Biochemist: How does a binder grip an exposed hydrophobic patch flanked by lysines? That is the problem on this phosphate ABC transporter substrate-binding protein from Gammaproteobacteria.

The target is: MMLAKPLRVLGIVGALMAGTADAQVVTVVAADSPIDTLSRREVANIFLGKARQFPDGRPAQPIDLPETSAQRSAYYLAISDKHPADLKAYWSKMIFTGRGQPPPVVDDAEAMKNTLARQPNAIGYIDDAALDARVKVVVVR

The starting 76-residue minibinder is: MEEELEKLFEKYKDKELSILEHLKILEKFLGPYISEKVKEAVKFLESLFKDDDRKLTFKEFIKRFRAFLKFFLSSQ

Predicted structure:
Amino acid sequence: MMLAKPLRVLGIVGALMAGTADAQVVTVVAADSPIDTLSRREVANIFLGKARQFPDGRPAQPIDLPETSAQRSAYYLAISDKHPADLKAYWSKMIFTGRGQPPPVVDDAEAMKNTLARQPNAIGYIDDAALDARVKVVVVR
Amino acid sequence: MEEELEKLFEKYKDKELSILEHLKILEKFLGPYISEKVKEAVKFLESLFKDDDRKLTFKEFIKRFRAFLKFFLSSQ
Repeated sequence: MMLAKPLRVLGIVGALMAGTADAQVVTVVAADSPIDTLSRREVANIFLGKARQFPDGRPAQPIDLPETSAQRSAYYLAISDKHPADLKAYWSKMIFTGRGQPPPVVDDAEAMKNTLARQPNAIGYIDDAALDARVKVVVVR
Repeated sequence: MEEELEKLFEKYKDKELSILEHLKILEKFLGPYISEKVKEAVKFLESLFKDDDRKLTFKEFIKRFRAFLKFFLSSQ
């Protein structure tokens, strides 16, 4: 029956399209960091400058990718529901009111991993495809 | 522009005005001397602080405005 063959082809195309998943951006720290798990709120508070410490009292230094980075946009949307324009407005208010500064910026995933490996109090994010032995994934619950 | 800012400082240094009031004064007296990017920055701040009635001295305002401009223009 001719109708069944087109339906099978459509199913195969649908499966191929479903194979193109969105990039997964993961929270990372130095490989030897004692931090294993953080809540979404704890991560958001660190990256938005509302907390200067990890929950265990150790200093926390968030590190950002550039404003143009798709990973940055995806990360802040996931942890805080903030789009890039929301972040620009947020930090503009924080800077103008003297309440804080945005995180320092590194150029890319390689720079992020090197920074985290050298700074035991740093926390960042990268695409999960860029993971290697320099860093450890923090489980965000 | 530095010279014009000093004239504004001398005139307004002891006044406490809202952020929006300071921005309006800046536009009125320095508008002919500031770039389009700085005008965009001023309009952006006006929208952020349109309902904010906190008072600042001109000295406090200018200090924060310079910090904001450094951030705003570097992110373009």

Structural biologist: The site is mostly helical, with target W91, I95 and F96 lying among K88, A89, S92, K93 and T97. Target loops add E67, T68 and P102. Every structure and every effect on binding here comes from computation, not measurement.

Biochemist: The first trial edits the binder with F49->Y + F61->H + F71->Y. F49 touches target K93, F96 and T97, F61 touches F96, and F71 meets W91, S92, I95 and P102. What happens?

Structural biologist: Predicted binding is much weaker, with no reliable pose. All three rings become more polar, which may make them costlier to bury.

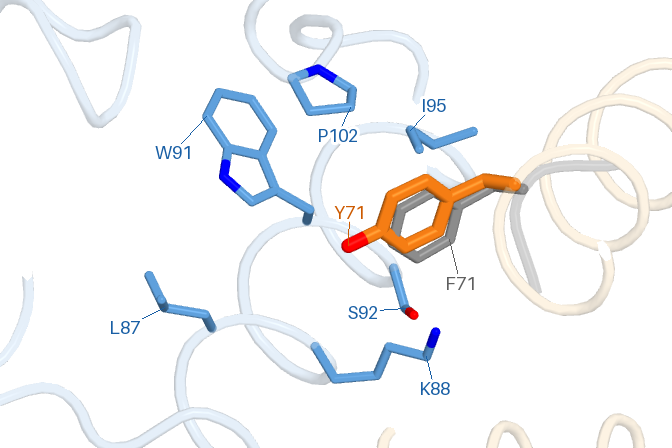
Binder edit F71->Y near target W91, S92, I95 and P102, with the old side chain gray, the new one orange and target residues blue. These views use one predicted model apiece and draw its polar contacts as dashes; the discussion ignores those that don't recur across predictions.

Biochemist: What about I19->T + R64->Q + F72->I? I19 and R64 touch target F96, R64 hydrogen-bonds to the F96 and T97 backbone, and F72 meets K88.

Structural biologist: A predicted gain makes this the best design so far. The replacements keep those contacts except the T97 bond, and binder L56 takes over from F65 against target F96. Repacking there may help, though no edit is isolated.

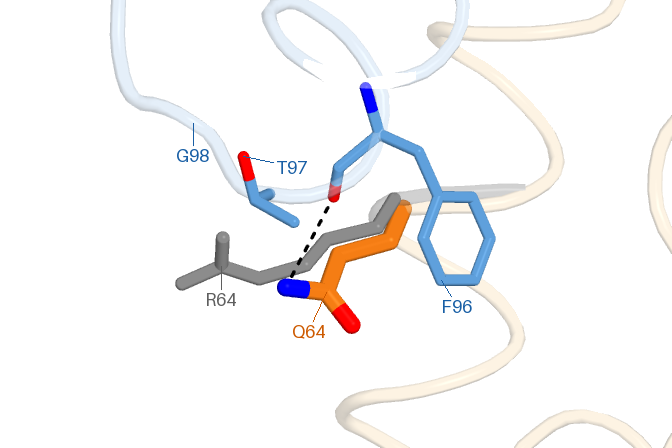
R64->Q beside target F96, T97 and G98.

Biochemist: Building on that, T19->M + F71->W + I72->Y? T19 touches target F96, F71 the patch around W91, and I72 K88.

Structural biologist: The predicted loss is large, and the binder's placement is uncertain. Three bigger side chains together may crowd the interface.

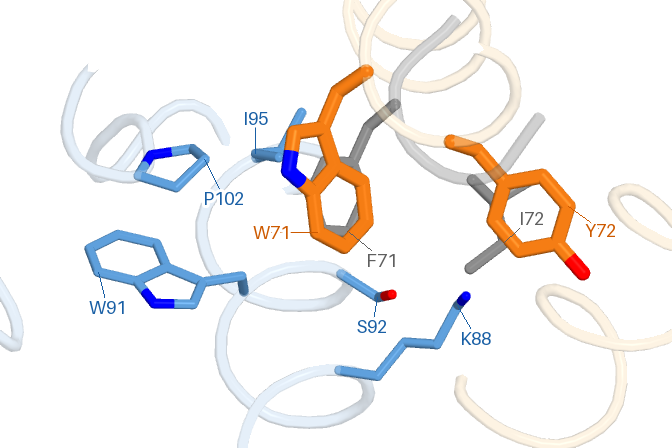
F71->W + I72->Y near target K88, W91 and I95.

Biochemist: And T19->V + F44->Y + F49->Y? T19 and F49 both contact target F96, while F44 lies against K88 and A89.

Structural biologist: That is computed to be strongly unfavorable. There is no dependable pose, but the tyrosine hydroxyls may lack partners where the rings pack.

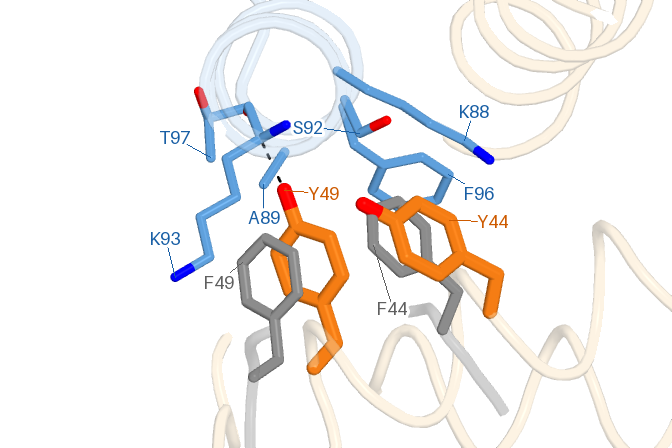
F44->Y + F49->Y near target K88, A89, K93 and F96.

Biochemist: How does F44->E + L48->F + L56->K fare? F44 covers target K88 and A89, L48 covers A89 and K93, and L56 reaches F96.

Structural biologist: Predicted binding is far weaker, and no clear complex emerges. Two charges replace hydrophobic packing, probably costing more than any attraction to target K88 repays.

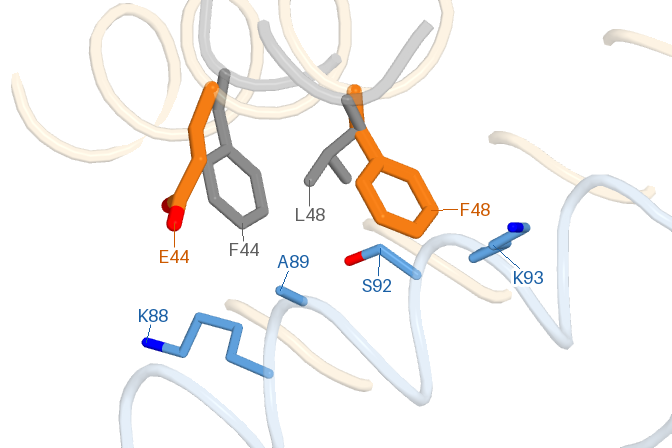
F44->E + L48->F beside target K88, A89 and K93.

Biochemist: Take F68->L + F71->M + Q76->S. F68 currently touches target S92, F71 sits on the W91 patch, and Q76 grazes target E67.

Structural biologist: It brings a large predicted loss, leaving the new contacts unresolved. Leucine and methionine are still hydrophobic, so ring shape may matter too.

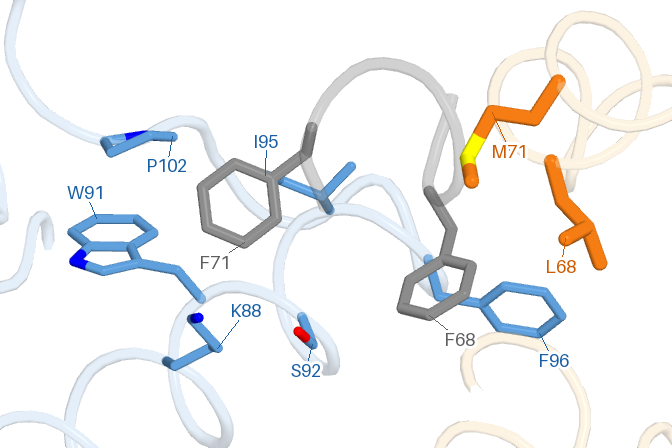
F68->L + F71->M laid onto the earlier design's pose, near target W91, S92 and I95.

Biochemist: What of G31->S + Q64->R + I72->Y? G31 has no lasting contact, Q64 touches target F96 and bonds to its backbone, and I72 meets K88.

Structural biologist: Predicted binding is stronger, and all three edits carry forward. R64 rests on target F96 without the hydrogen bond, Y72 lies against K88, and S31 makes no steady contact. A ring may suit lysine's long hydrocarbon stem, and serine may steady the binder's helix, but their effects are inseparable.

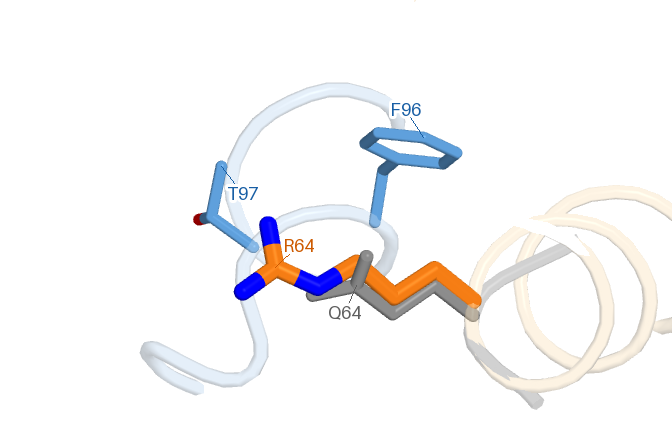
Q64->R beside target F96 and T97.

Biochemist: From there, F44->I + R64->E + F65->L? F44 contacts target K88 and A89, R64 rests on F96, and F65 only brushes it.

Structural biologist: The set is computed to be highly unfavorable, without a trustworthy pose. Smaller side chains may leave the target helix poorly covered, and glutamate may sit badly against its F96.

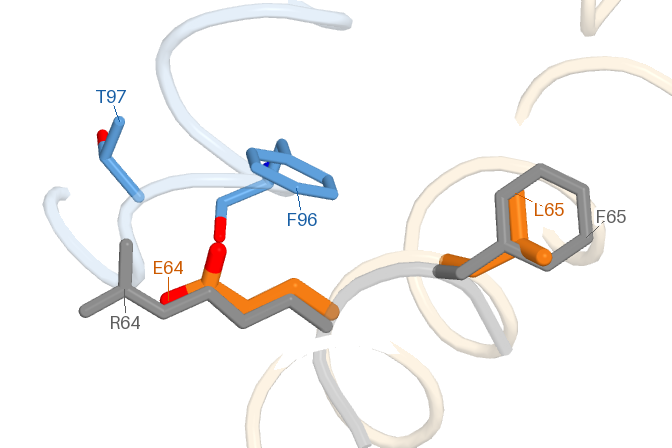
R64->E + F65->L overlaid on the earlier design's pose, near target F96 and T97.

Biochemist: And F44->N + F68->L + S75->T? F44 meets target K88 and A89, F68 meets S92 and F96, and S75 skims target E67 and K88.

Structural biologist: Much weaker predicted binding, with the arrangement unclear. Losing two interface rings is a plausible cause.

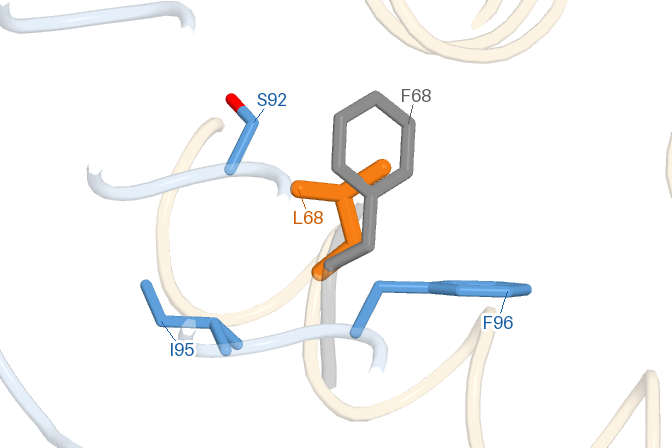
F68->L near target S92, I95 and F96.

Biochemist: What comes of F61->A + R64->Y + Q76->E? F61 and R64 touch target F96, while Q76 bonds through backbone to target E67 and touches T68.

Structural biologist: A large predicted loss. Y64 spreads over target F96, T97 and G98, and some contacts appear elsewhere, but A61 hardly reaches F96, binder L56 leaves it, and E76 disengages. The new contacts apparently cannot replace the old ones.

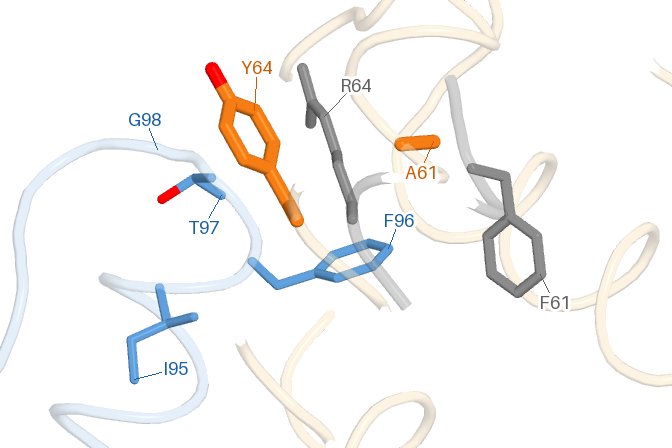
F61->A + R64->Y around target F96, T97 and G98.

Biochemist: Consider L48->K + F49->W + F68->Y. L48 and F49 share target K93, and F49 and F68 share F96.

Structural biologist: Binding is predicted to be far weaker, and the pose is doubtful. Lysine may be repelled by target K93, while larger rings may crowd F96.

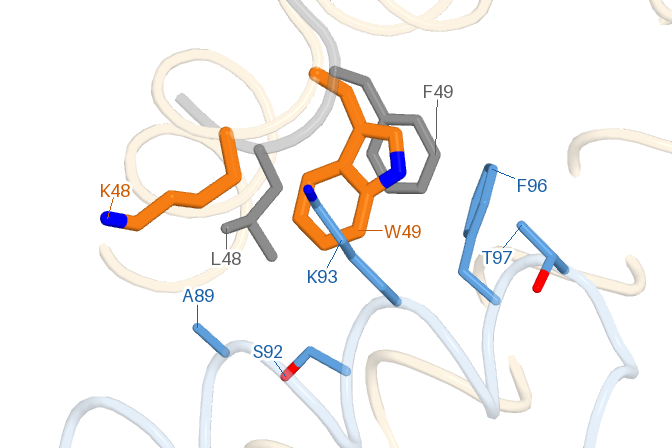
L48->K + F49->W placed on the earlier design's pose, near target A89, K93 and F96.

Biochemist: How about L45->F + F71->W + S75->G? L45 touches target F96, F71 the W91 patch, and S75 just reaches target E67 and K88.

Structural biologist: This is computed to be strongly unfavorable. F45 keeps target F96 and W71 adds K88, but F49 loses T97, L56 loses F96, and binder R54 nears the similarly charged target R99. The extra bulk may shift the fit.

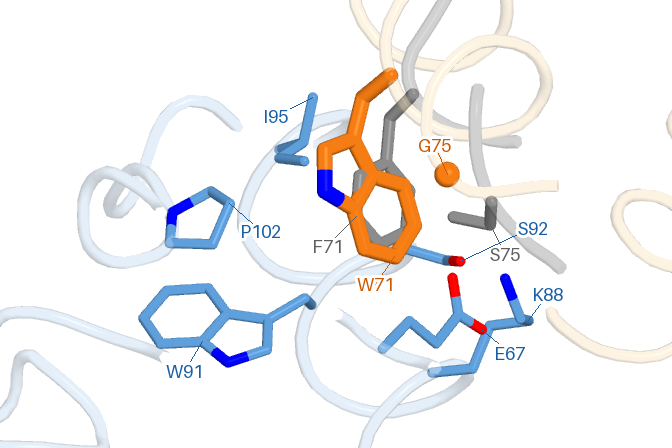
F71->W + S75->G near target E67, K88 and W91.

Biochemist: And F44->Y + L48->E + A67->I? F44 and L48 span target K88, A89 and K93, and binder A67 grazes target I95.

Structural biologist: The predicted loss is large, with no settled geometry. Despite the nearby lysines, glutamate may be a poor substitute for leucine over nonpolar target A89.

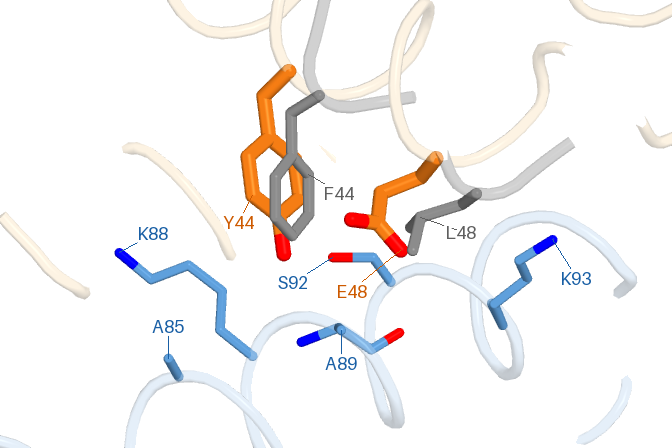
F44->Y + L48->E beside target K88, A89 and K93.

Biochemist: What does V38->E + L56->M + Q76->N do? V38 has no stable contact, L56 touches target F96, and Q76 engages target E67 and T68.

Structural biologist: It is computed to be favorable and becomes the best design so far. M56 stays on target F96, and E38 makes no lasting contact. N76 gives up target T68 but has backbone hydrogen bonds with both E67 and K88. A better-anchored tail could explain the gain, though the other edits may contribute.

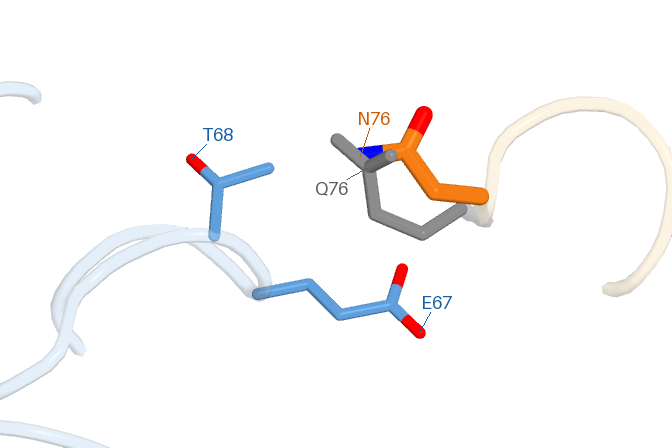
Q76->N beside target E67 and T68.

Biochemist: On that design, E3->K + K37->R + R54->E? Only R54 reaches the target, faintly, at T97.

Structural biologist: Predicted binding is essentially unchanged, so the edits are not kept. None of the new residues holds a target contact, which probably explains why even charge reversals matter little.

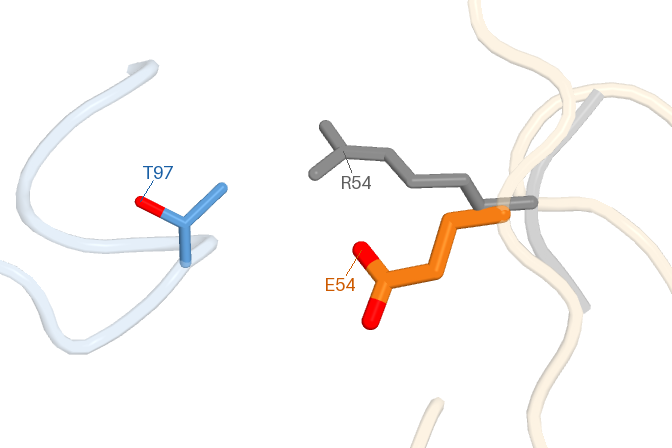
R54->E near target T97.

Biochemist: What about F44->Y + L48->I + Y72->D? F44 and Y72 touch target K88, F44 also meets A89, and L48 covers A89 and K93.

Structural biologist: Predicted binding is much weaker. D72 forms a salt bridge with target K88, and Y44 bonds to the A89 backbone. However, I48 shifts to target S92, binder F68 loses F96, and F71 loses S92. The polar gains seem not to repay the disturbed packing.

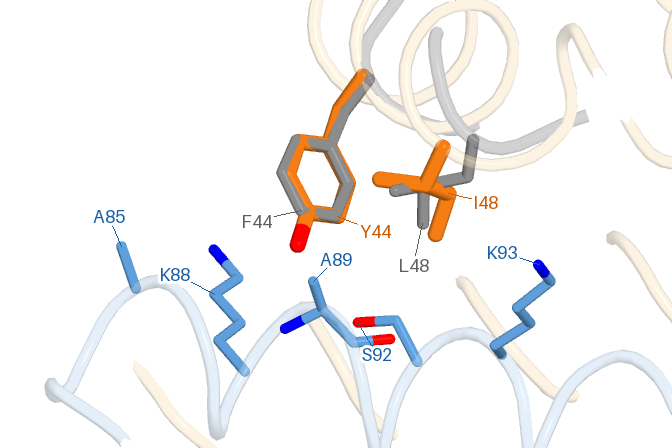
F44->Y + L48->I near target K88, A89, S92 and K93.

Biochemist: And L48->K + R64->A + F71->V? L48 contacts target A89 and K93, R64 contacts F96, and F71 the W91 patch.

Structural biologist: A large predicted loss follows, without a credible pose. Alanine and valine probably cover too little, while lysine brings like charges together.

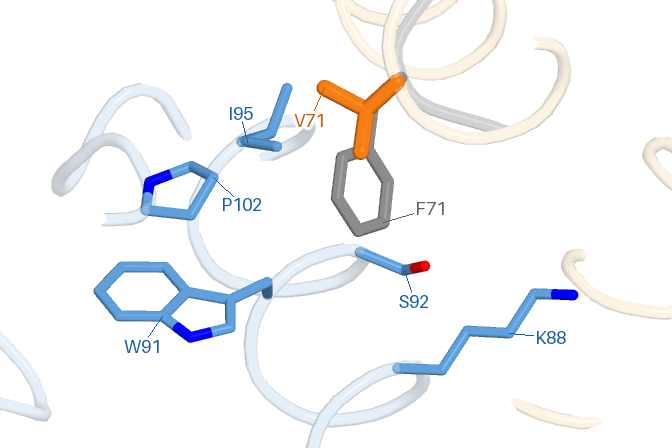
F71->V set onto the earlier design's pose, near target W91, I95 and P102.

Biochemist: How does F68->K + F71->D + N76->P turn out? F68 touches target S92 and F96, F71 the W91 patch, and N76 bonds with target E67 and K88.

Structural biologist: It is computed to be highly unfavorable, and the contacts cannot be assigned. Charges probably suit this hydrophobic surface poorly, and proline has no backbone NH to donate.

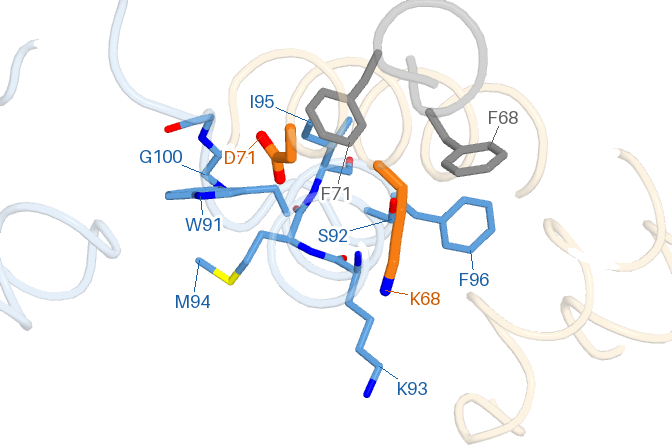
F68->K + F71->D laid onto the earlier design's pose, near target W91, S92, I95 and F96.

Biochemist: Which design is best overall?

Structural biologist: The one carrying I19->T + G31->S + V38->E + L56->M + F72->Y + Q76->N, with R64 restored. Its predicted binding is far stronger than the starting design's, and its interface is modelled with confidence.

Its sequence is: MEEELEKLFEKYKDKELSTLEHLKILEKFLSPYISEKEKEAVKFLESLFKDDDRKMTFKEFIKRFRAFLKFYLSSN

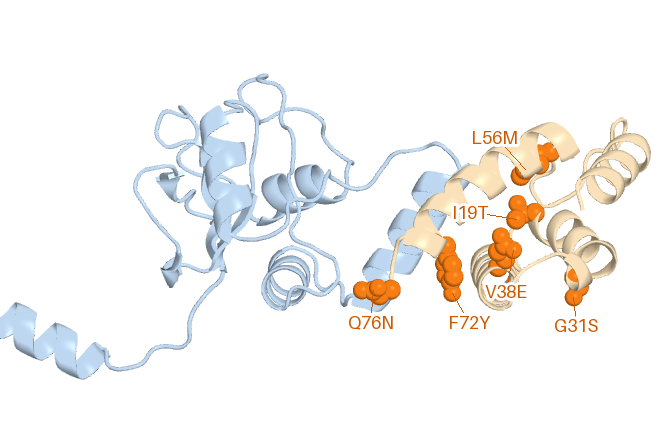
The whole final complex, with the target pale blue, the binder pale orange and side chains that differ from the start as orange spheres.

Biochemist: So what does this target want from a binder?

Structural biologist: The predictions favor a largely hydrophobic cup around target F96, formed by binder L45, F49, M56, F61 and F68 together with T19 and R64. Glutamine also serves at 64, and leucine at 56. They favor phenylalanine at 71 against target W91, I95 and P102, with F44 and L48 covering A89 and the neighboring lysines. Binder Y72 lies along target K88, and N76 adds backbone hydrogen bonds at the edge.

Because the edits come in groups, each preference is an inference. Still, the predictions argue against enlarging or shrinking the core hydrophobic side chains, adding hydroxyls to the rings at 44, 49, 68 and 71, or trading packing for charge simply because a target lysine is near.